# Refining a minibinder against NblA

The target is NblA, a small cyanobacterial protein involved in breaking down light-harvesting phycobilisomes. The binding site is mostly helical and mixes hydrophobic side chains with polar and charged ones.

Target sequence: MDQATKLTLEQEFSLRNFSDKVQEMSREQAQEFLVMQYKHMMIRETMFQNLLKQEWKLDMNFASL

Starting binder, 94 residues: PKYTKEEALDKLGEFILKRDKKKAAEALNEYLSSYENPIVKAQLAGDVSAVLNFVFKKGASDEQLERIAKKLKEILIEFDEQGYDKEYNEIFNR

Predicted structure:
Amino acid sequence: MDQATKLTLEQEFSLRNFSDKVQEMSREQAQEFLVMQYKHMMIRETMFQNLLKQEWKLDMNFASL
Amino acid sequence: PKYTKEEALDKLGEFILKRDKKKAAEALNEYLSSYENPIVKAQLAGDVSAVLNFVFKKGASDEQLERIAKKLKEILIEFDEQGYDKEYNEIFNR
Repeated sequence: MDQATKLTLEQEFSLRNFSDKVQEMSREQAQEFLVMQYKHMMIRETMFQNLLKQEWKLDMNFASL
Repeated sequence: PKYTKEEALDKLGEFILKRDKKKAAEALNEYLSSYENPIVKAQLAGDVSAVLNFVFKKGASDEQLERIAKKLKEILIEFDEQGYDKEYNEIFNR
């Protein structure tokens, strides 16, 4: 029974690259970036959740997939 | 990468209809290759993958897959047109 709790090698490289970029950010840049990502998350959830609702009339939380 | 963004989206749709998840993921990665925001890139790739995993496990009909592929492409186009990857560049390059 394998749970997807480990990052792949590609994901580890991506995480390192992102961490390096975060180290370059000022506090103000980092705060704006976090708010921007929260906005993008809500927009993505809406778009993909609406797709699934239209096809199967499912009351499902897309984030739980 | 030899594909334009439009060609990559066409290939994504083609491989979704063939139920070829690996090739669909490759086409999606090609479409997203110009994105600089690594979070948006990874999240869009993961979102599409999650939808396809669910749809394939659910056993969608060919007609449902056709509609899903069309809507997935529309979502990707809309996200790109909103300029969210460019917002990253504006913050990072300040």

All structures and outcomes here are computed predictions, plausible but untested by experiment. Each trial edits the running best, initially the starting binder. Edited positions always belong to the binder, and residues of NblA are labelled as the target's.

## Trial 1

The edits are L to I at position 12, V to A at position 48 and I to A at position 75. L12 has no stable target contact, V48 in helix 3 rests on target F48, and I75 in helix 4 lies against target M47, F48 and L51.

The variant ranks lower and is dropped. It cannot be placed reliably on the target, possibly because the alanines leave a hollow around target F48.

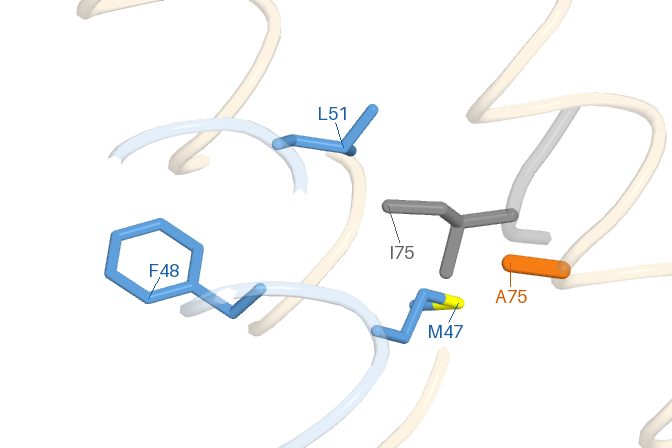
I to A at position 75, with the old side chain gray, the new one orange, and target M47, F48 and L51 blue. These views use one predicted model apiece and draw its polar contacts as dashes; the description keeps to bonds found in a majority of the models.

## Trial 2

This trial combines F to W at position 79 with I to N at position 91. F79 in helix 4 touches target H40 and R44. I91 in helix 5 contacts target Q29, E32 and M36, with a backbone hydrogen bond to that glutamine.

The pair is predicted to be neutral, so the running best stands. W79 keeps the same partners, while N91 only grazes target Q29 and M36, suggesting that the isoleucine's contacts are dispensable here.

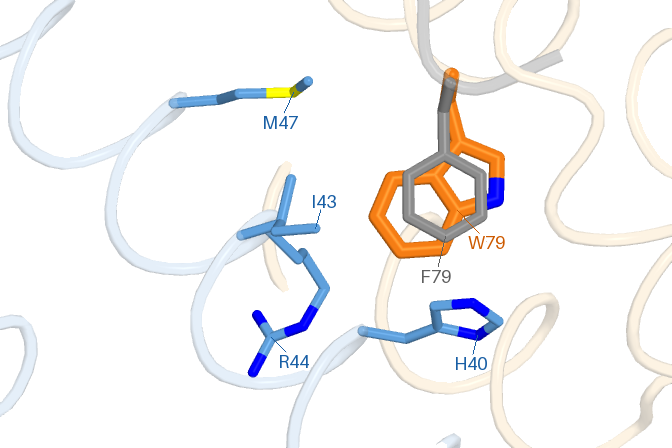
F to W at position 79, beside target H40, I43, R44 and M47.

## Trial 3

Here the edits are L to Y at position 44 and I to N at position 68. L44 in helix 3 leans on target R44, and I68 in helix 4 sits among target L51, E55 and W56.

Predicted binding is weaker, and neither edit is kept. No dependable bound arrangement emerges. Asparagine may be too polar for its surroundings, or tyrosine too bulky.

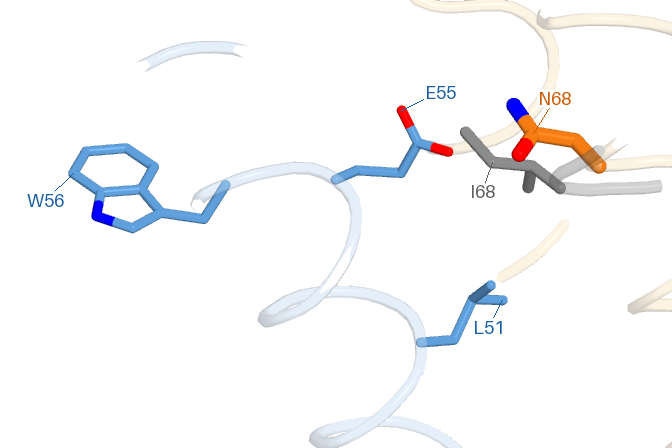
I to N at position 68, with target L51, E55 and W56.

## Trial 4

Q to D at position 43 accompanies I to R at position 91. Q43 in helix 3 hydrogen-bonds to target R44, while I91 touches target Q29, E32 and M36.

The ranking is essentially unchanged, and the starting binder stays. D43 forms a salt bridge with target R44, and R91 with target E32. However, the bridges from binder E87 to target K39 and binder R94 to target E32 disappear, so gains and losses may cancel.

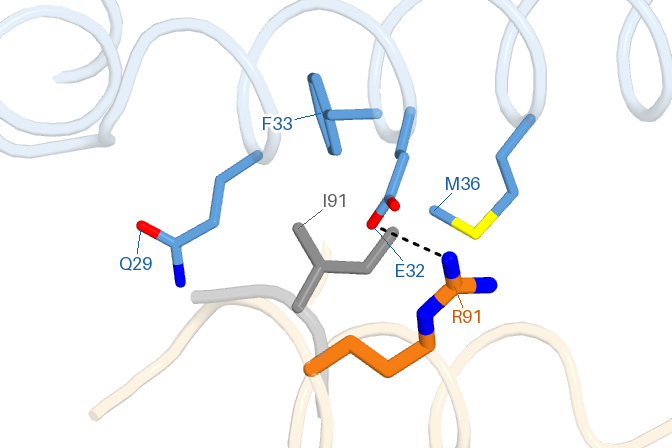
I to R at position 91, near target Q29, E32, F33 and M36.

## Trial 5

The edits are N to S at position 37, A to R at position 60 and I to V at position 91. In the loops, N37 brushes target F33, M36 and Q37, and A60 meets target W56. I91 contacts target Q29, E32 and M36.

The set is predicted to be deleterious and is discarded. The modelled complex is too uncertain to explain why, although the earlier tolerance at position 91 casts suspicion on the loop edits.

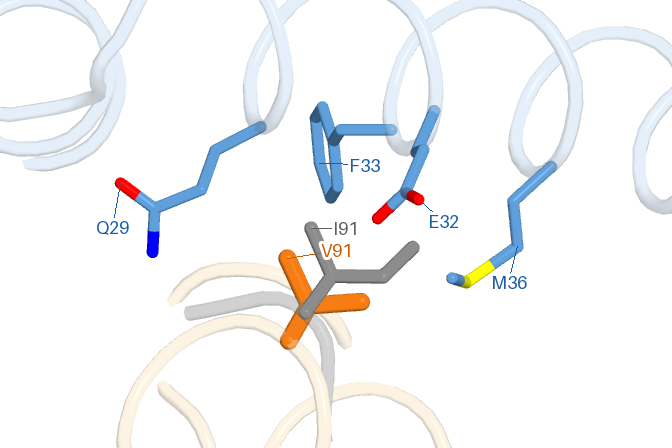
I to V at position 91, with target Q29, E32, F33 and M36.

## Trial 6

This trial makes A to L at position 60, E to S at position 87 and F to P at position 92. A60 touches target W56. In helix 5, E87 engages target M36, K39 and H40, and F92 rests on target K21.

The design ranks lower and is set aside. Its placement is unreliable, but serine cannot keep glutamate's salt bridge, and proline may distort the helix end.

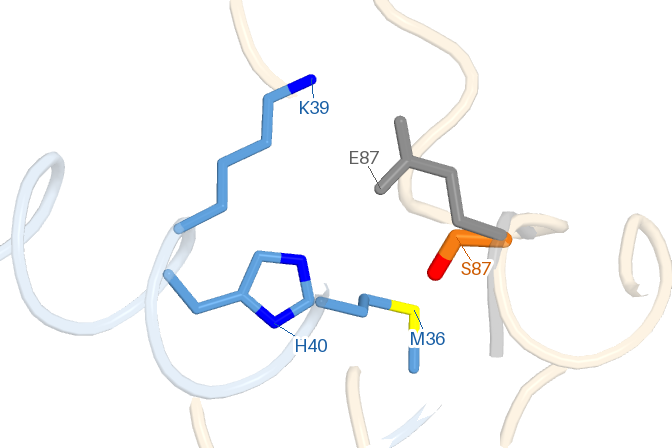
E to S at position 87, beside target M36, K39 and H40.

## Trial 7

Q to H at position 43 is paired with Y to S at position 88. Q43 hydrogen-bonds to target R44, and Y88 in helix 5 lies against target F33 and M36.

Predicted binding is much stronger, and this becomes the running best. H43 keeps the bond to target R44, while S88 makes one to target Q37. Elsewhere, binder N37 settles against target F33 and binder A50 against target F62. A small polar residue at 88 may let the binder seat better, though neither edit is tested alone.

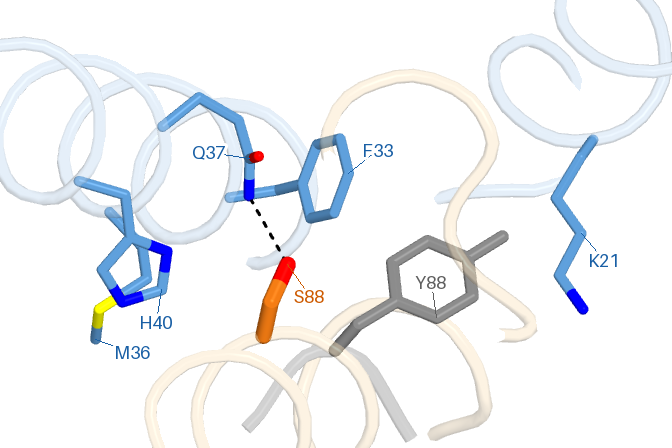
Y to S at position 88, among target K21, F33, M36, Q37 and H40.

## Trial 8

The edits are N to D at position 37, H to R at position 43 and A to F at position 50. N37 contacts target F33 and Q37, H43 bonds to target R44, and A50 in helix 3 touches target F62.

The modelled interface deteriorates sharply, so the edits are rejected. D37 preserves its contacts, but R43 puts a positive charge beside target R44. F50 only skims target L52, and contacts with target F62 are lost. Repulsion and crowding could both contribute.

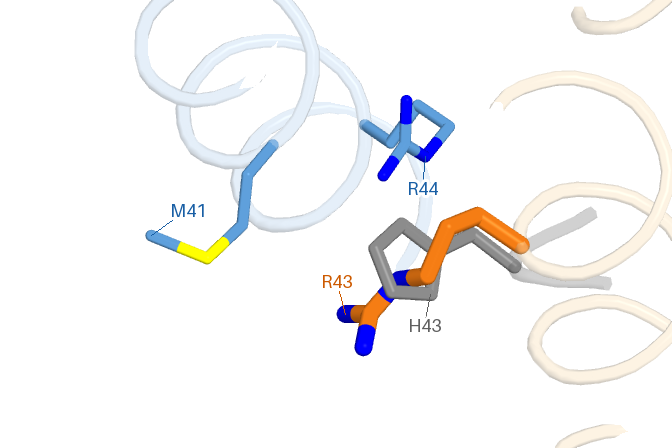
H to R at position 43, with target M41 and R44.

## Trial 9

L to M at position 44 joins R to G at position 67 and K to E at position 71. L44 touches target R44. In helix 4, R67 and K71 form salt bridges with target E55, and K71 also meets target L51.

Predicted binding is about the same, leaving the running best in place. The bridges vanish and E71 sits near a like charge, but M44 reaches target F48 and binder A60 and Q64 gain contact with target W56. New packing may compensate, or the bridges may contribute little.

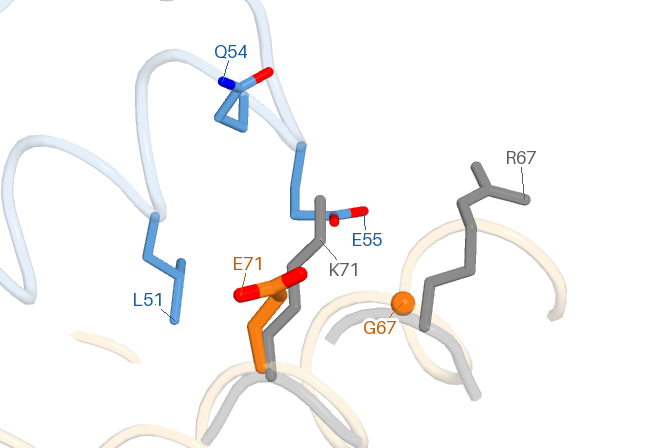
K to E at position 71 and R to G at position 67, near target L51, Q54 and E55.

## Trial 10

The edits are I to V at position 39, A to S at position 50 and E to K at position 78. I39 in helix 3 contacts target F18, F33 and Q37, A50 touches target F62, and E78 in helix 4 lies along target M47.

This variant ranks higher and takes over as the running best. V39 and K78 keep the same partners, S50 has no lasting contact, and binder Q64 gains a hydrogen bond to target D59. Some packing against target F18 and F62 is lost, so the contacts do not clearly explain the gain.

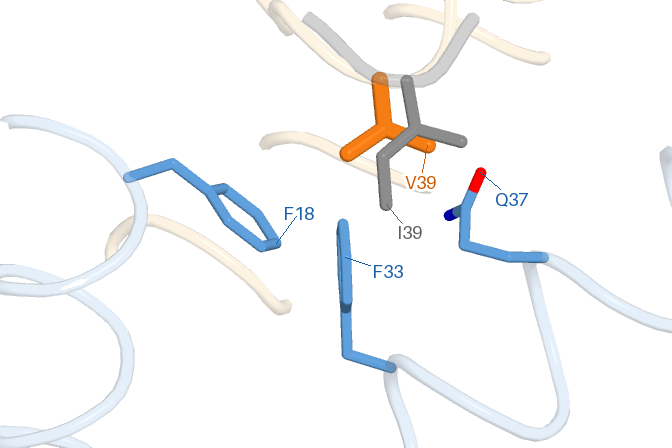
I to V at position 39, beside target F18, F33 and Q37.

## Trial 11

This trial makes V to I at position 40, I to A at position 75 and S to I at position 88. V40 in helix 3 grazes target Q37, I75 covers target M47, F48 and L51, and S88 hydrogen-bonds to target Q37 and H40.

The combination is predicted to be strongly deleterious and is dropped. I40 and A75 make only faint contact, I88 trades hydrogen bonds for packing, and binder N37 and V39 lose target F33. Both a cavity at 75 and bulk at 88 are plausible causes.

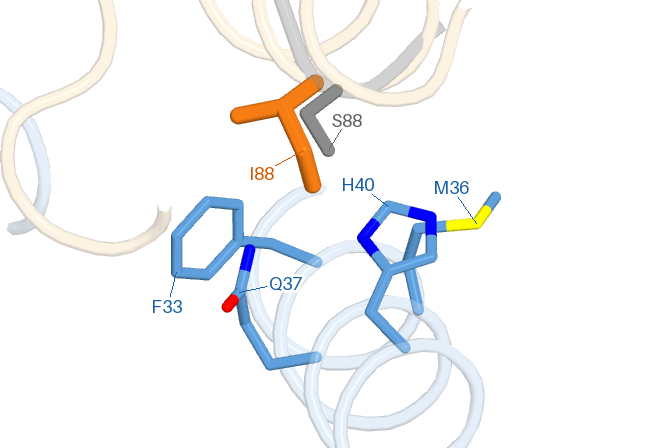
S to I at position 88, with target F33, M36, Q37 and H40.

## Trial 12

The edits are L to V at position 28, S to L at position 88 and F to L at position 92. L28 in helix 2 has no persistent target contact. S88 bonds to target Q37 and H40, while F92 now touches target F18, K21, M25, Q29 and F33.

Predicted binding is much weaker, and the running best holds. L88 meets target F33, M36 and Q37, and L92 retains only target M25 and F33. Binder N37 and V39 again lose target F33, suggesting that bulk at 88 displaces them, though the lost ring at 92 may also matter.

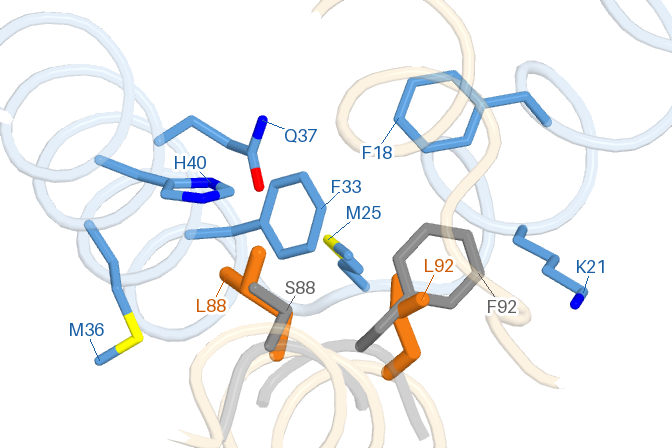
F to L at position 92 and S to L at position 88, among target F18, K21, M25, F33, M36, Q37 and H40.

## Trial 13

V to L at position 51 comes with Y to F at position 84 and E to Q at position 87. V51 in helix 3 touches target F48. In helix 5, Y84 meets target H40 and I43, and E87 meets target M36 and H40.

The modelled interface improves, giving a new running best. Binder L51 spans target F48, L51 and L52, F84 keeps its partners, and Q87 still hydrogen-bonds to target H40. Binder F54 also gains target M60 and L65, although some other contacts lapse. Leucine may fill the hydrophobic patch better, but its share is not isolated.

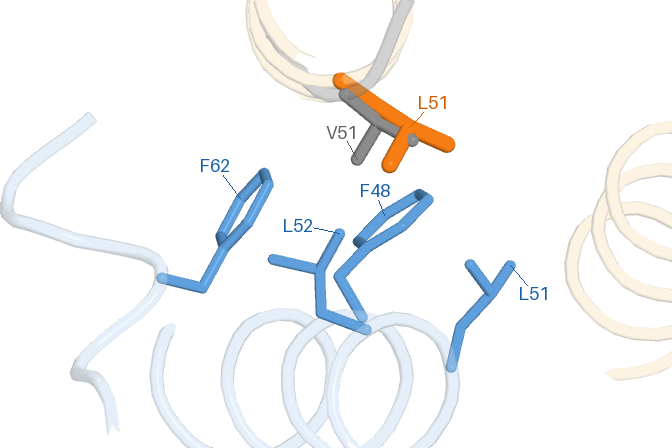
V to L at position 51, with target F48, L51, L52 and F62.

## Trial 14

The edits are K to Q at position 71, I to M at position 75 and R to H at position 94. K71 contacts target L51 and Q54 and forms a salt bridge with target E55. I75 covers target M47, F48 and L51, and the terminal R94 pairs with target E32.

The variant ranks lower and is not kept. M75 has the same partners, but Q71 and H94 lose their salt bridges. Because these bridges were lost in neutral trials too, the cost may reflect a lack of compensation or methionine's flexibility.

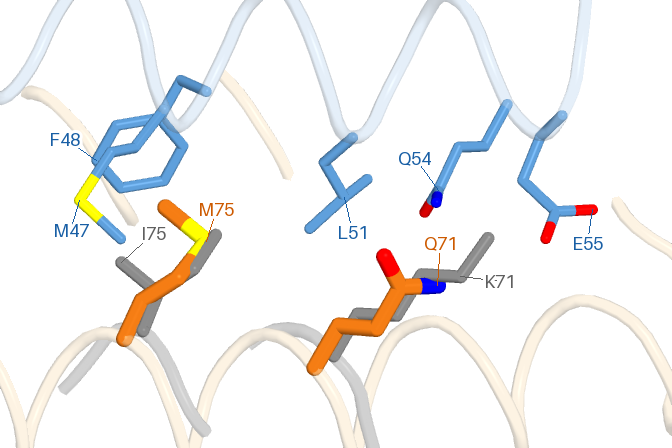
I to M at position 75 and K to Q at position 71, near target M47, F48, L51, Q54 and E55.

## Trial 15

This trial combines D to I at position 47, A to L at position 60 and F to Y at position 79. D47 in helix 3 forms a salt bridge with target R44 and touches target F48 and F62. A60 meets target W56, and F79 lies against target R44, M47 and F48.

Predicted binding is far weaker, so the edits are discarded. I47 retains packing without the bridge, L60 loses stable contact, and Y79 hydrogen-bonds to target R44 but leaves target F48. Depriving that arginine of its counter-charge is one likely cost.

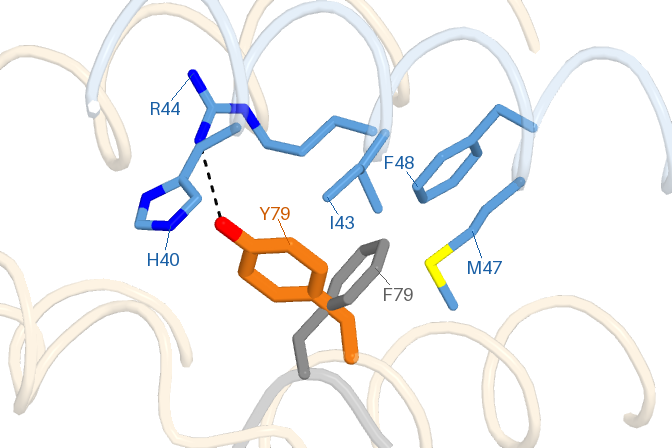
F to Y at position 79, beside target H40, I43, R44, M47 and F48.

## Trial 16

F to G at position 79 is paired with F to L at position 84. F79 contacts target R44, M47 and F48, and F84 contacts target H40 and I43.

The modelled interface deteriorates greatly, and the running best stays. G79 makes no stable contact, and L84 keeps only target H40. Removing the rings probably uncovers the middle of the site, and glycine may also loosen helix 4.

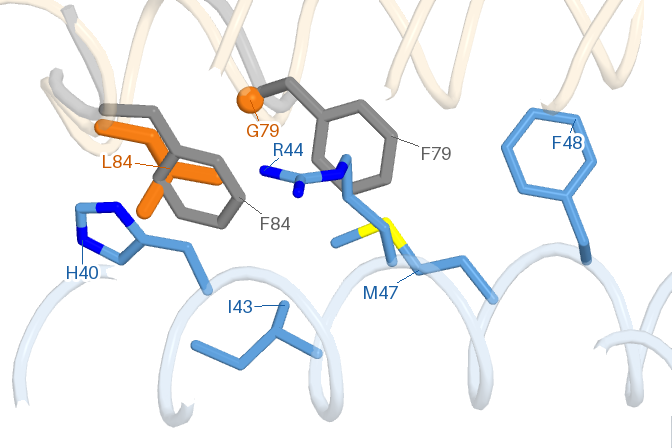
F to L at position 84 and F to G at position 79, with target H40, I43, R44, M47 and F48.

## Trial 17

The edits are P to F at position 38, D to W at position 47 and I to K at position 91. P38 in helix 3 brushes target S14 and F18, D47 pairs with target R44, and I91 touches target Q29, E32, F33 and M36.

The design ranks far lower and is rejected. No trustworthy complex is available to inspect, but tryptophan again removes the acid beside target R44, and either new ring could crowd the interface.

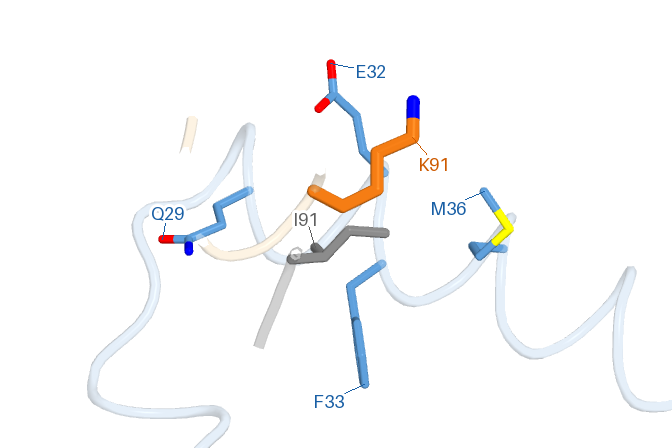
I to K at position 91, near target Q29, E32, F33 and M36.

## What this target wants from a binder

The overall best is the design from trial 13, which also carries the edits of trials 7 and 10. It ranks far higher than the start, with moderate confidence in its predicted interface.

Final sequence: PKYTKEEALDKLGEFILKRDKKKAAEALNEYLSSYENPVVKAHLAGDVSSLLNFVFKKGASDEQLERIAKKLKEILIKFDEQGFDKQSNEIFNR

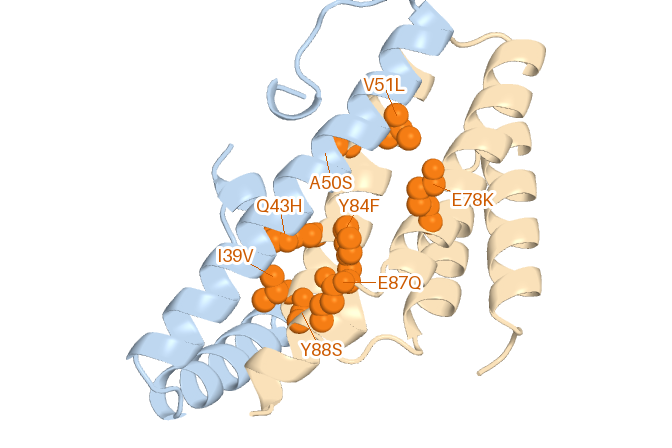
The final complex, with the target pale blue, the binder pale orange and side chains that differ from the start as orange spheres.

Because edits come in groups, preferences at single positions are inferences. The predictions favor a hydrophobic face on helices 3 and 4, where binder L51, F54, V55, I68, L72 and I75 cover target M47, F48, L51, L52 and W56. They also favor aromatic rings at binder positions 79 and 84 in the middle of the site, and at 92 near target F18 and F33.

The favored polar contacts are specific. Target R44 is served by an acid at binder position 47 and a hydrogen-bonding residue such as histidine at 43, while target Q37 suits a small polar serine at binder position 88. Position 91 and the salt bridges to target E55 appear more adaptable.

The predictions disfavor designs that put bulk at 88, arginine at 43 or large residues at 60, replace the acid at 47 with a hydrophobic residue, or strip away the hydrophobic side chains at 68, 75 and 79.